The target is the BRCT domain of DNA ligase from Salinispora tropica. Its binding site centres on a loop and the start of the helix that follows, flanked by neighbouring loops. The binder, a 66-residue miniprotein, meets this surface with two helices.

Target sequence: QGPRPLEGVTVVVTGTLAGYSRDQAAEAIQSRGGKVTGSVSKKTAFVVVGDNPGTKAEKAAGLKVPVLDEEGFQVLLDAGPEAARAVARV

Starting binder sequence: ETAQERFNRLKRRYRVALKRLSPAELARLKPMAEAADDEMDRYGVNDKRAQALMDEALDYIEERMQ

The two are predicted to dock like this:
């Protein structure tokens, strides 16, 4: 049931989000058809960066994976991956 | 050095390590760094386990890049 606007979209989260726990962020992504992983790869669609992000953000930069802050994460959830790419940093 | 400063140093050293260490060394380092990230994300930089994981990754980096 329900739309799956994040089908085929893999997300890594690093750092602490103000509006989402780890589990809440994962559930928000998964309920929309997306996948959450613990490691950044070339197949990662977005890395979401909260406060005090760790070494995963360094790997994202090296692989040129699009990076979203929390506002950009909300865009991903609300409006989908195309809208999120428009606000992401590479 | 505060715990936050040490975490910032880990991130800087990791960036260099990604470019300089061998594939085998990186295969060892990446799980250490990811474990430190995960513990930091859950409990914060002042958590004792998070600091121990950070130190382990830093020690490995410094040993290999010397």
């Amino acid at each position: 049931q329900g739309p799956r606007p994040l089908e085929g979209v893999t997300v890594v989260v690093t750092g602490t989000l103000a509006g989402y726990s780890r589990d809440q962020a994962a559930e928000a992504i998964q309920s929309r058809g997306g996948k959450v992983t613990g490691s950044v790869s070339k197949k990662t669609a977005f890395v979401v960066v909260g406060d005090n992000p760790g070494t995963k953000a360094e790997k994202a930069a090296g692989l040129k994976v699009p990076v979203l802050d929390e506002e950009g994460f909300q865009v991903l959830l609300d409006a989908g991956p195309e809208a999120a790419r428009a606000v992401a940093r590479v | 050095e505060t715990a936050q400063e040490r975490f910032n140093r880990l991130k800087r050293r990791y960036r260099v390590a990604l470019k300089r260490l061998s594939p085998a060394e990186l295969a060892r380092l990446k799980p250490m760094a990811e474990a430190a990230d995960d513990e930091m994300d859950r409990y914060g930089v002042n958590d004792k386990r998070a600091q121990a994981l950070m130190d382990e990754a830093l020690d490995y980096i410094e040993e290999r890049m010397q």

Each variant alters the binder and is compared with the working design, the best so far. All structures and outcomes are computed, so each verdict rests on a modelled interface and not on an experiment.

## Variant 1: positions 7 and 37

Phe7→Leu + Asp37→Met gives much lower predicted affinity. In the working design, Phe7 rests on the target's Asn52, Pro53 and Gly54, while Asp37 hydrogen-bonds to target Thr55 and the backbone of Thr55 and Lys56. The variant has no reliable binding geometry, and either change could be responsible.

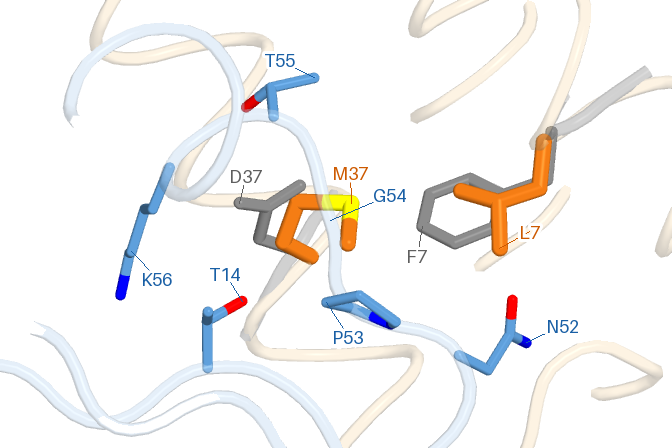
Phe7→Leu + Asp37→Met overlaid on the earlier pose near target Asn52 to Lys56, with old side chains gray, new ones orange and target residues blue. These views use one predicted model apiece and draw its polar contacts as dashes; the text follows the consensus of the predictions, so the two can differ.

## Variant 2: position 7

With Phe7→Gln, predicted affinity is far lower. The binder can no longer be placed with confidence, which suggests that a flexible, polar amide cannot replace the broad ring lying against the target's Asn52–Gly54 loop.

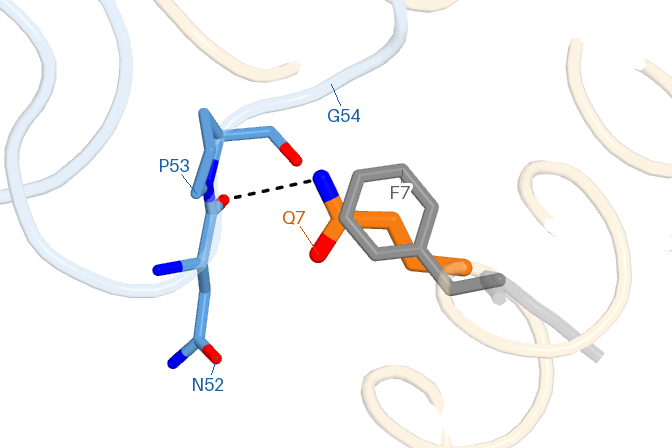
Phe7→Gln beside target Asn52, Pro53 and Gly54.

## Variant 3: position 37

Asp37→Ser lowers predicted affinity sharply. Aspartate meets the start of the target helix at Thr55 and Lys56, where exposed backbone NH groups suit a negative charge. Serine, shorter and neutral, probably cannot cap the helix in this way, and no dependable complex emerges.

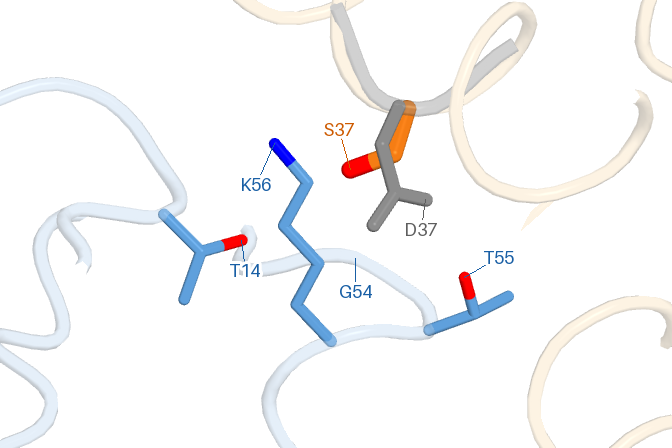
Asp37→Ser overlaid on the earlier pose, near target Gly54, Thr55 and Lys56.

## Variant 4: positions 11 and 34

Predicted affinity is much lower for Lys11→Thr + Glu34→Leu. Lys11 hydrogen-bonds to target Asn52 and the Pro53 backbone, and Glu34 to target Ser39. Threonine has less reach and leucine no polar group, but the uncertain model cannot separate their effects.

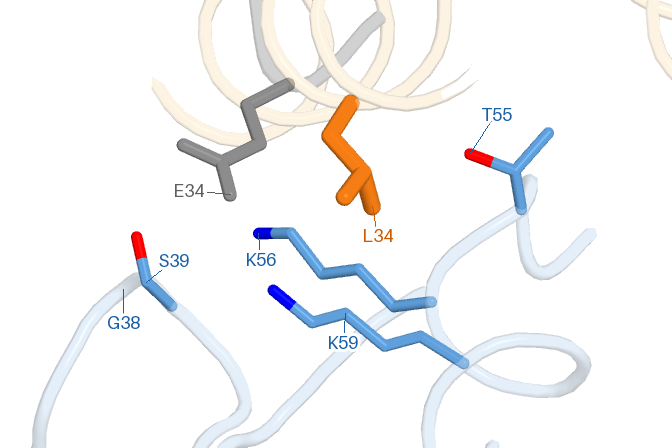
Glu34→Leu beside target Ser39 and Lys56.

## Variant 5: positions 14 and 34

Tyr14→Ser + Glu34→Ile leaves predicted affinity far lower. The pair removes both a ring that lies against target Thr55 and the carboxylate that bonds to target Ser39. Either loss might explain why the binder finds no settled position.

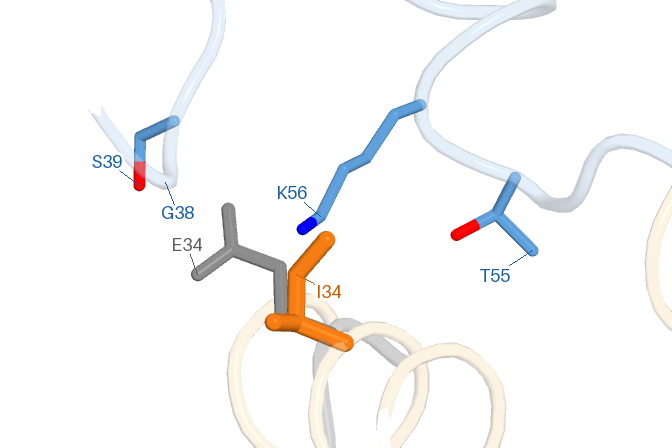
Glu34→Ile overlaid on the earlier pose, near target Ser39 and Lys56.

## Variant 6: positions 7 and 41

For Phe7→Tyr + Asp41→Trp, predicted affinity is much lower. Asp41 hydrogen-bonds to the backbone of target Gly15 and forms a salt bridge with target Arg22. Tyrosine preserves a ring at position 7, so the bulky, uncharged tryptophan seems the likelier cause, though there is no trustworthy structure to check.

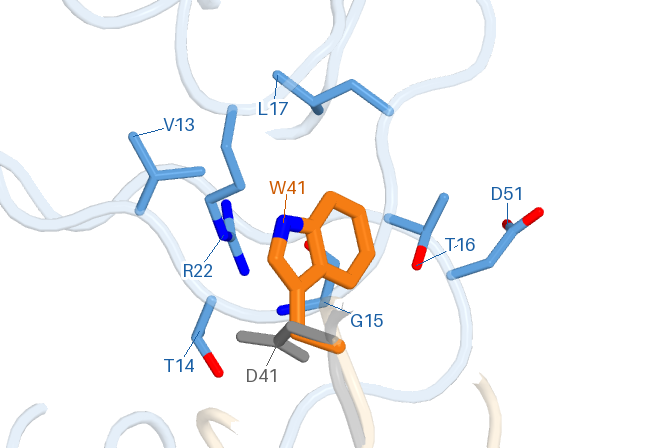
Asp41→Trp overlaid on the earlier pose, near target Gly15 and Arg22.

## Variant 7: position 38

Asp38→Glu makes predicted affinity far lower. Asp38 forms a salt bridge with target Lys56, and glutamate keeps the charge, yet the binding geometry becomes uncertain. The extra methylene may misplace the carboxylate; the contacts alone do not explain so large an effect.

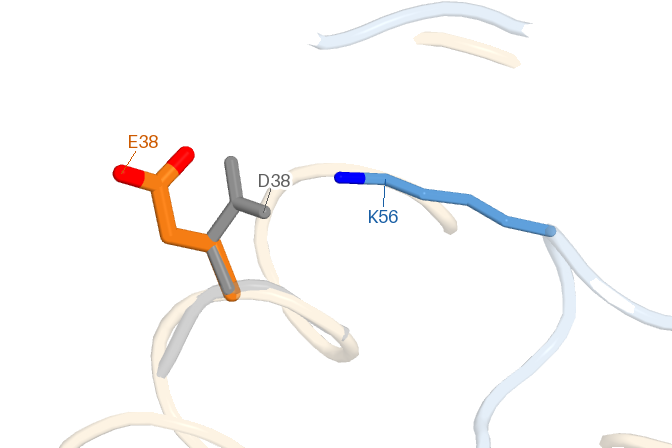
Asp38→Glu overlaid on the earlier pose, near target Lys56.

## Variant 8: position 34

Much lower predicted affinity follows Glu34→Trp. Glutamate bonds to target Ser39 and lies against the positively charged target Lys56. A large indole presumably fits this polar spot poorly, and the model offers no convincing complex.

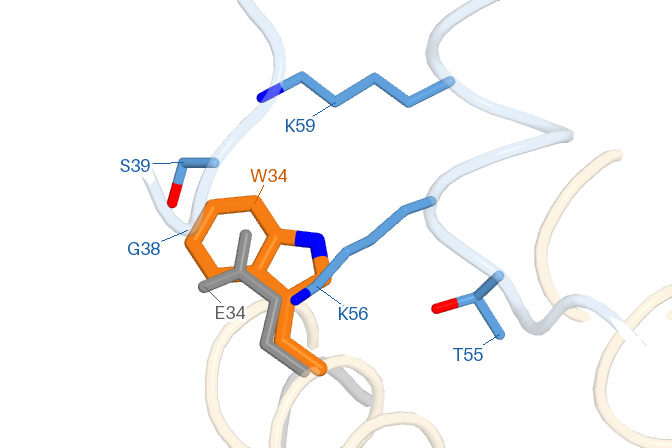
Glu34→Trp overlaid on the earlier pose, near target Ser39 and Lys56.

## Variant 9: position 41

With Asp41→Gln, predicted affinity is far lower. Glutamine can still form hydrogen bonds, but the binder is no longer reliably placed. Aspartate's short reach to the target's Gly15 backbone, its charge near target Arg22, or both appear to matter.

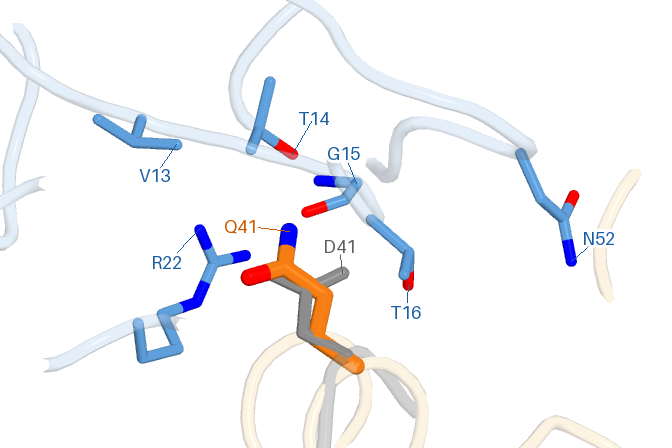
Asp41→Gln overlaid on the earlier pose, near target Gly15 and Arg22.

## Variant 10: positions 7 and 41

Phe7→Ala + Asp41→Ser greatly lowers predicted affinity. The smaller side chains give up the ring on the target's Asn52–Gly54 loop and the charge beside target Arg22. The complex is poorly defined, plausibly because both binder helices lose support.

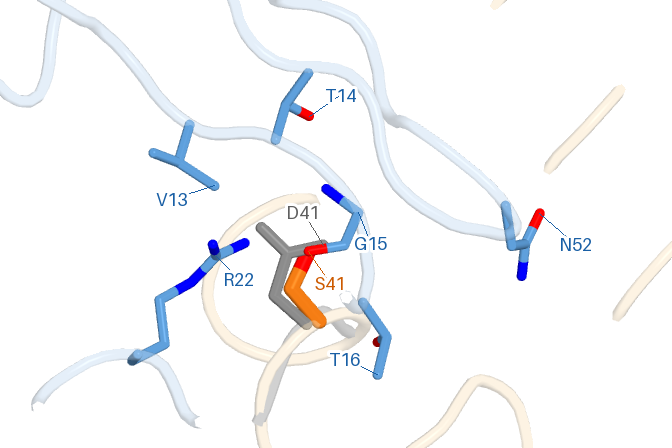
Asp41→Ser overlaid on the earlier pose, near target Gly15 and Arg22.

## Variant 11: position 40

Met40→Val gives higher predicted affinity. Methionine makes no consistent contact with the target, and valine only grazes target Asn52, so the contacts do not explain the gain. This variant becomes the working design.

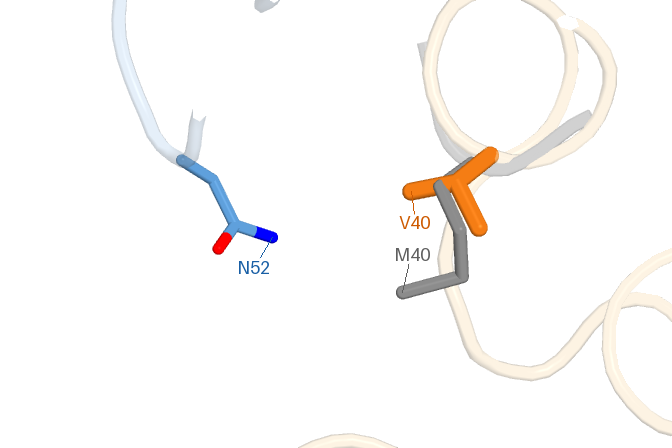
Met40→Val beside target Asn52.

## Variant 12: positions 7 and 34

Predicted affinity is higher with Phe7→Tyr + Glu34→Asp. Tyr7 still rests on target Asn52 and Gly54, though no longer on Pro53. Asp34 keeps the hydrogen bond to target Ser39 and the contact with target Lys56, perhaps with less flexibility to lose on binding. Neither change can be credited alone, and both are carried forward.

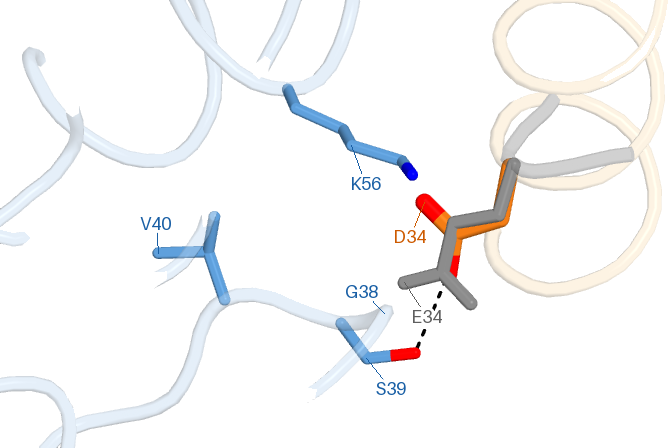
Glu34→Asp beside target Ser39 and Lys56.

## Variant 13: positions 18 and 30

Leu18→Gly + Lys30→Thr yields higher predicted affinity. Glycine gives up leucine's contacts with target Glu58 and Lys59. Threonine loses a hydrogen bond to the backbone of the target's Val40 but stays against target Lys59, which the binder's Tyr14 now also touches. Removing a positive charge near that lysine may help, although the changes are not tested separately. Both enter the working design.

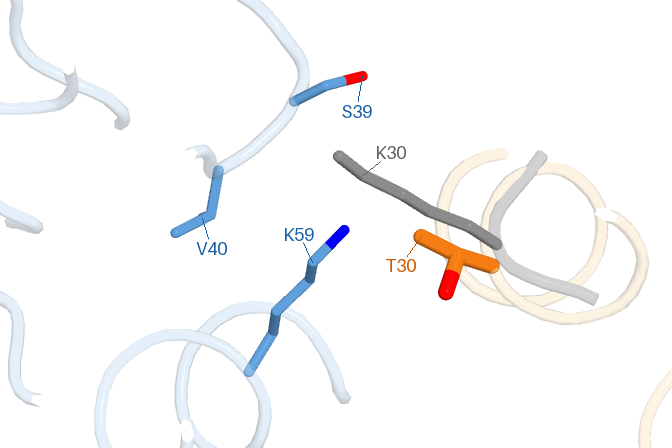
Lys30→Thr beside target Ser39, Val40 and Lys59.

## Variant 14: positions 34 and 41

With Asp34→Gln + Asp41→His, predicted affinity is much lower. The two aspartates bond to target Ser39 and the target's Gly15 backbone, respectively. Larger side chains without negative charge may disturb either bond, and no reliable arrangement is found.

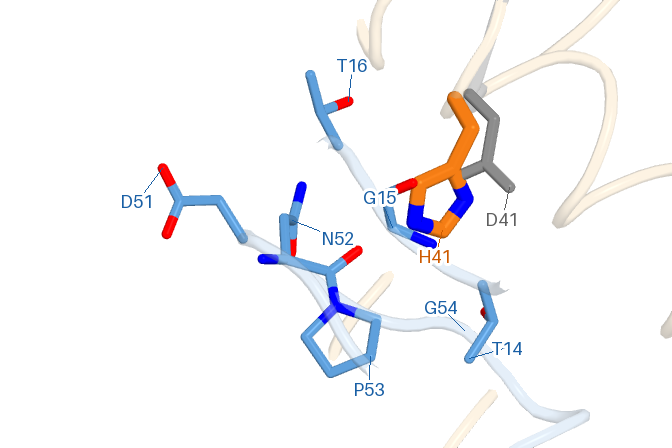
Asp41→His overlaid on the earlier pose, near target Gly15 and Asn52.

## Variant 15: positions 15 and 34

Arg15→Tyr + Asp34→Gln brings far lower predicted affinity. Tyrosine cannot reproduce arginine's salt bridge with target Glu58, and glutamine removes the negative charge beside target Lys56. The binder's placement is uncertain, as is each change's share of the loss.

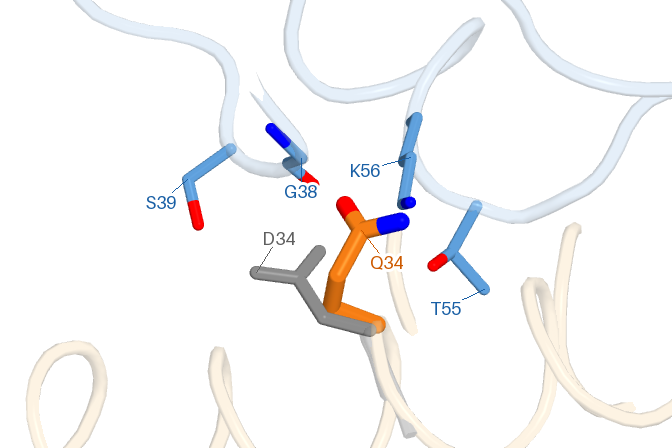
Asp34→Gln overlaid on the earlier pose, near target Ser39 and Lys56.

## Variant 16: positions 15 and 37

For Arg15→Tyr + Asp37→Glu, predicted affinity is much lower. Glu37 keeps the hydrogen bonds to target Thr55 and Lys56 and adds one to target Thr14. Tyr15, however, only brushes target Glu58, and the salt bridge is gone. The binder's Leu10 also loses contact with target Thr55, and its Tyr14 with target Glu58 and Lys59. Either change may displace the binder's first helix, outweighing the added bond.

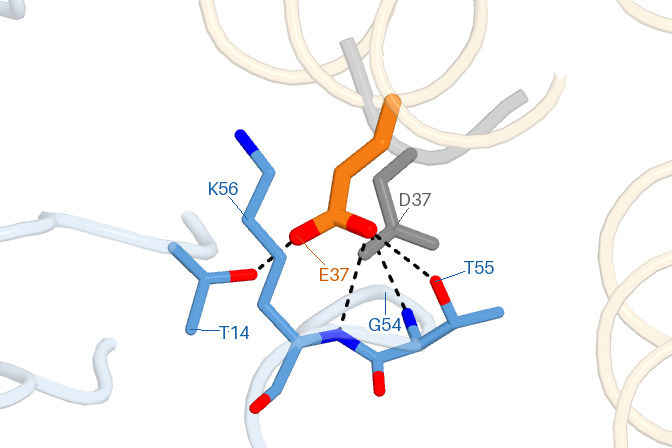
Asp37→Glu beside target Thr14, Gly54, Thr55 and Lys56.

## The resulting design

The best design is variant 13, which carries Phe7→Tyr + Leu18→Gly + Lys30→Thr + Glu34→Asp + Met40→Val. Its predicted affinity is far higher than that of the start, and its interface is modelled with confidence.

Final binder sequence: ETAQERYNRLKRRYRVAGKRLSPAELARLTPMADAADDEVDRYGVNDKRAQALMDEALDYIEERMQ

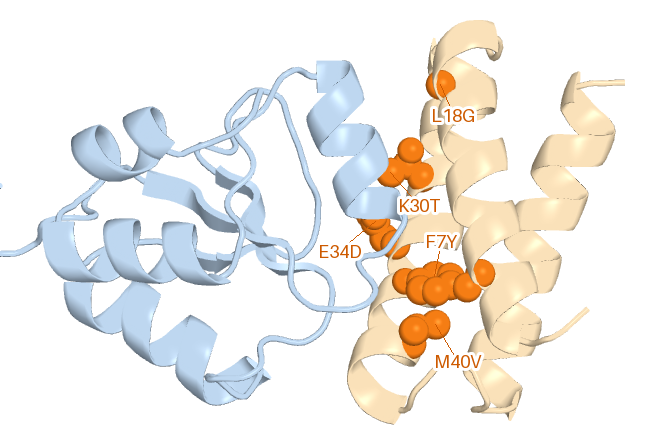
The final complex, with the target pale blue, the binder pale orange and side chains that differ from the start as orange spheres.

## What the target wants

The predictions favor a row of short acidic side chains on the binder's second helix. Asp37 caps the target helix at Thr55 and Lys56, Asp38 pairs with target Lys56, and Asp41 bonds to the target's Gly15 backbone. At position 34, either acid reaches target Ser39, with aspartate in the best design.

On the first helix, they favor an aromatic ring at position 7 against the target's Asn52–Gly54 loop. The binder's Lys11, Tyr14 and Arg15 add hydrogen bonds, packing and a salt bridge, though their value is inferred only from paired changes. Elsewhere in the binder, valine is preferred to methionine at 40, and Gly18 and Thr30 are favored as a pair.

The predictions argue against losing the ring at 7, replacing the interface acids with neutral or bulky residues, and lengthening Asp38 even with its charge preserved.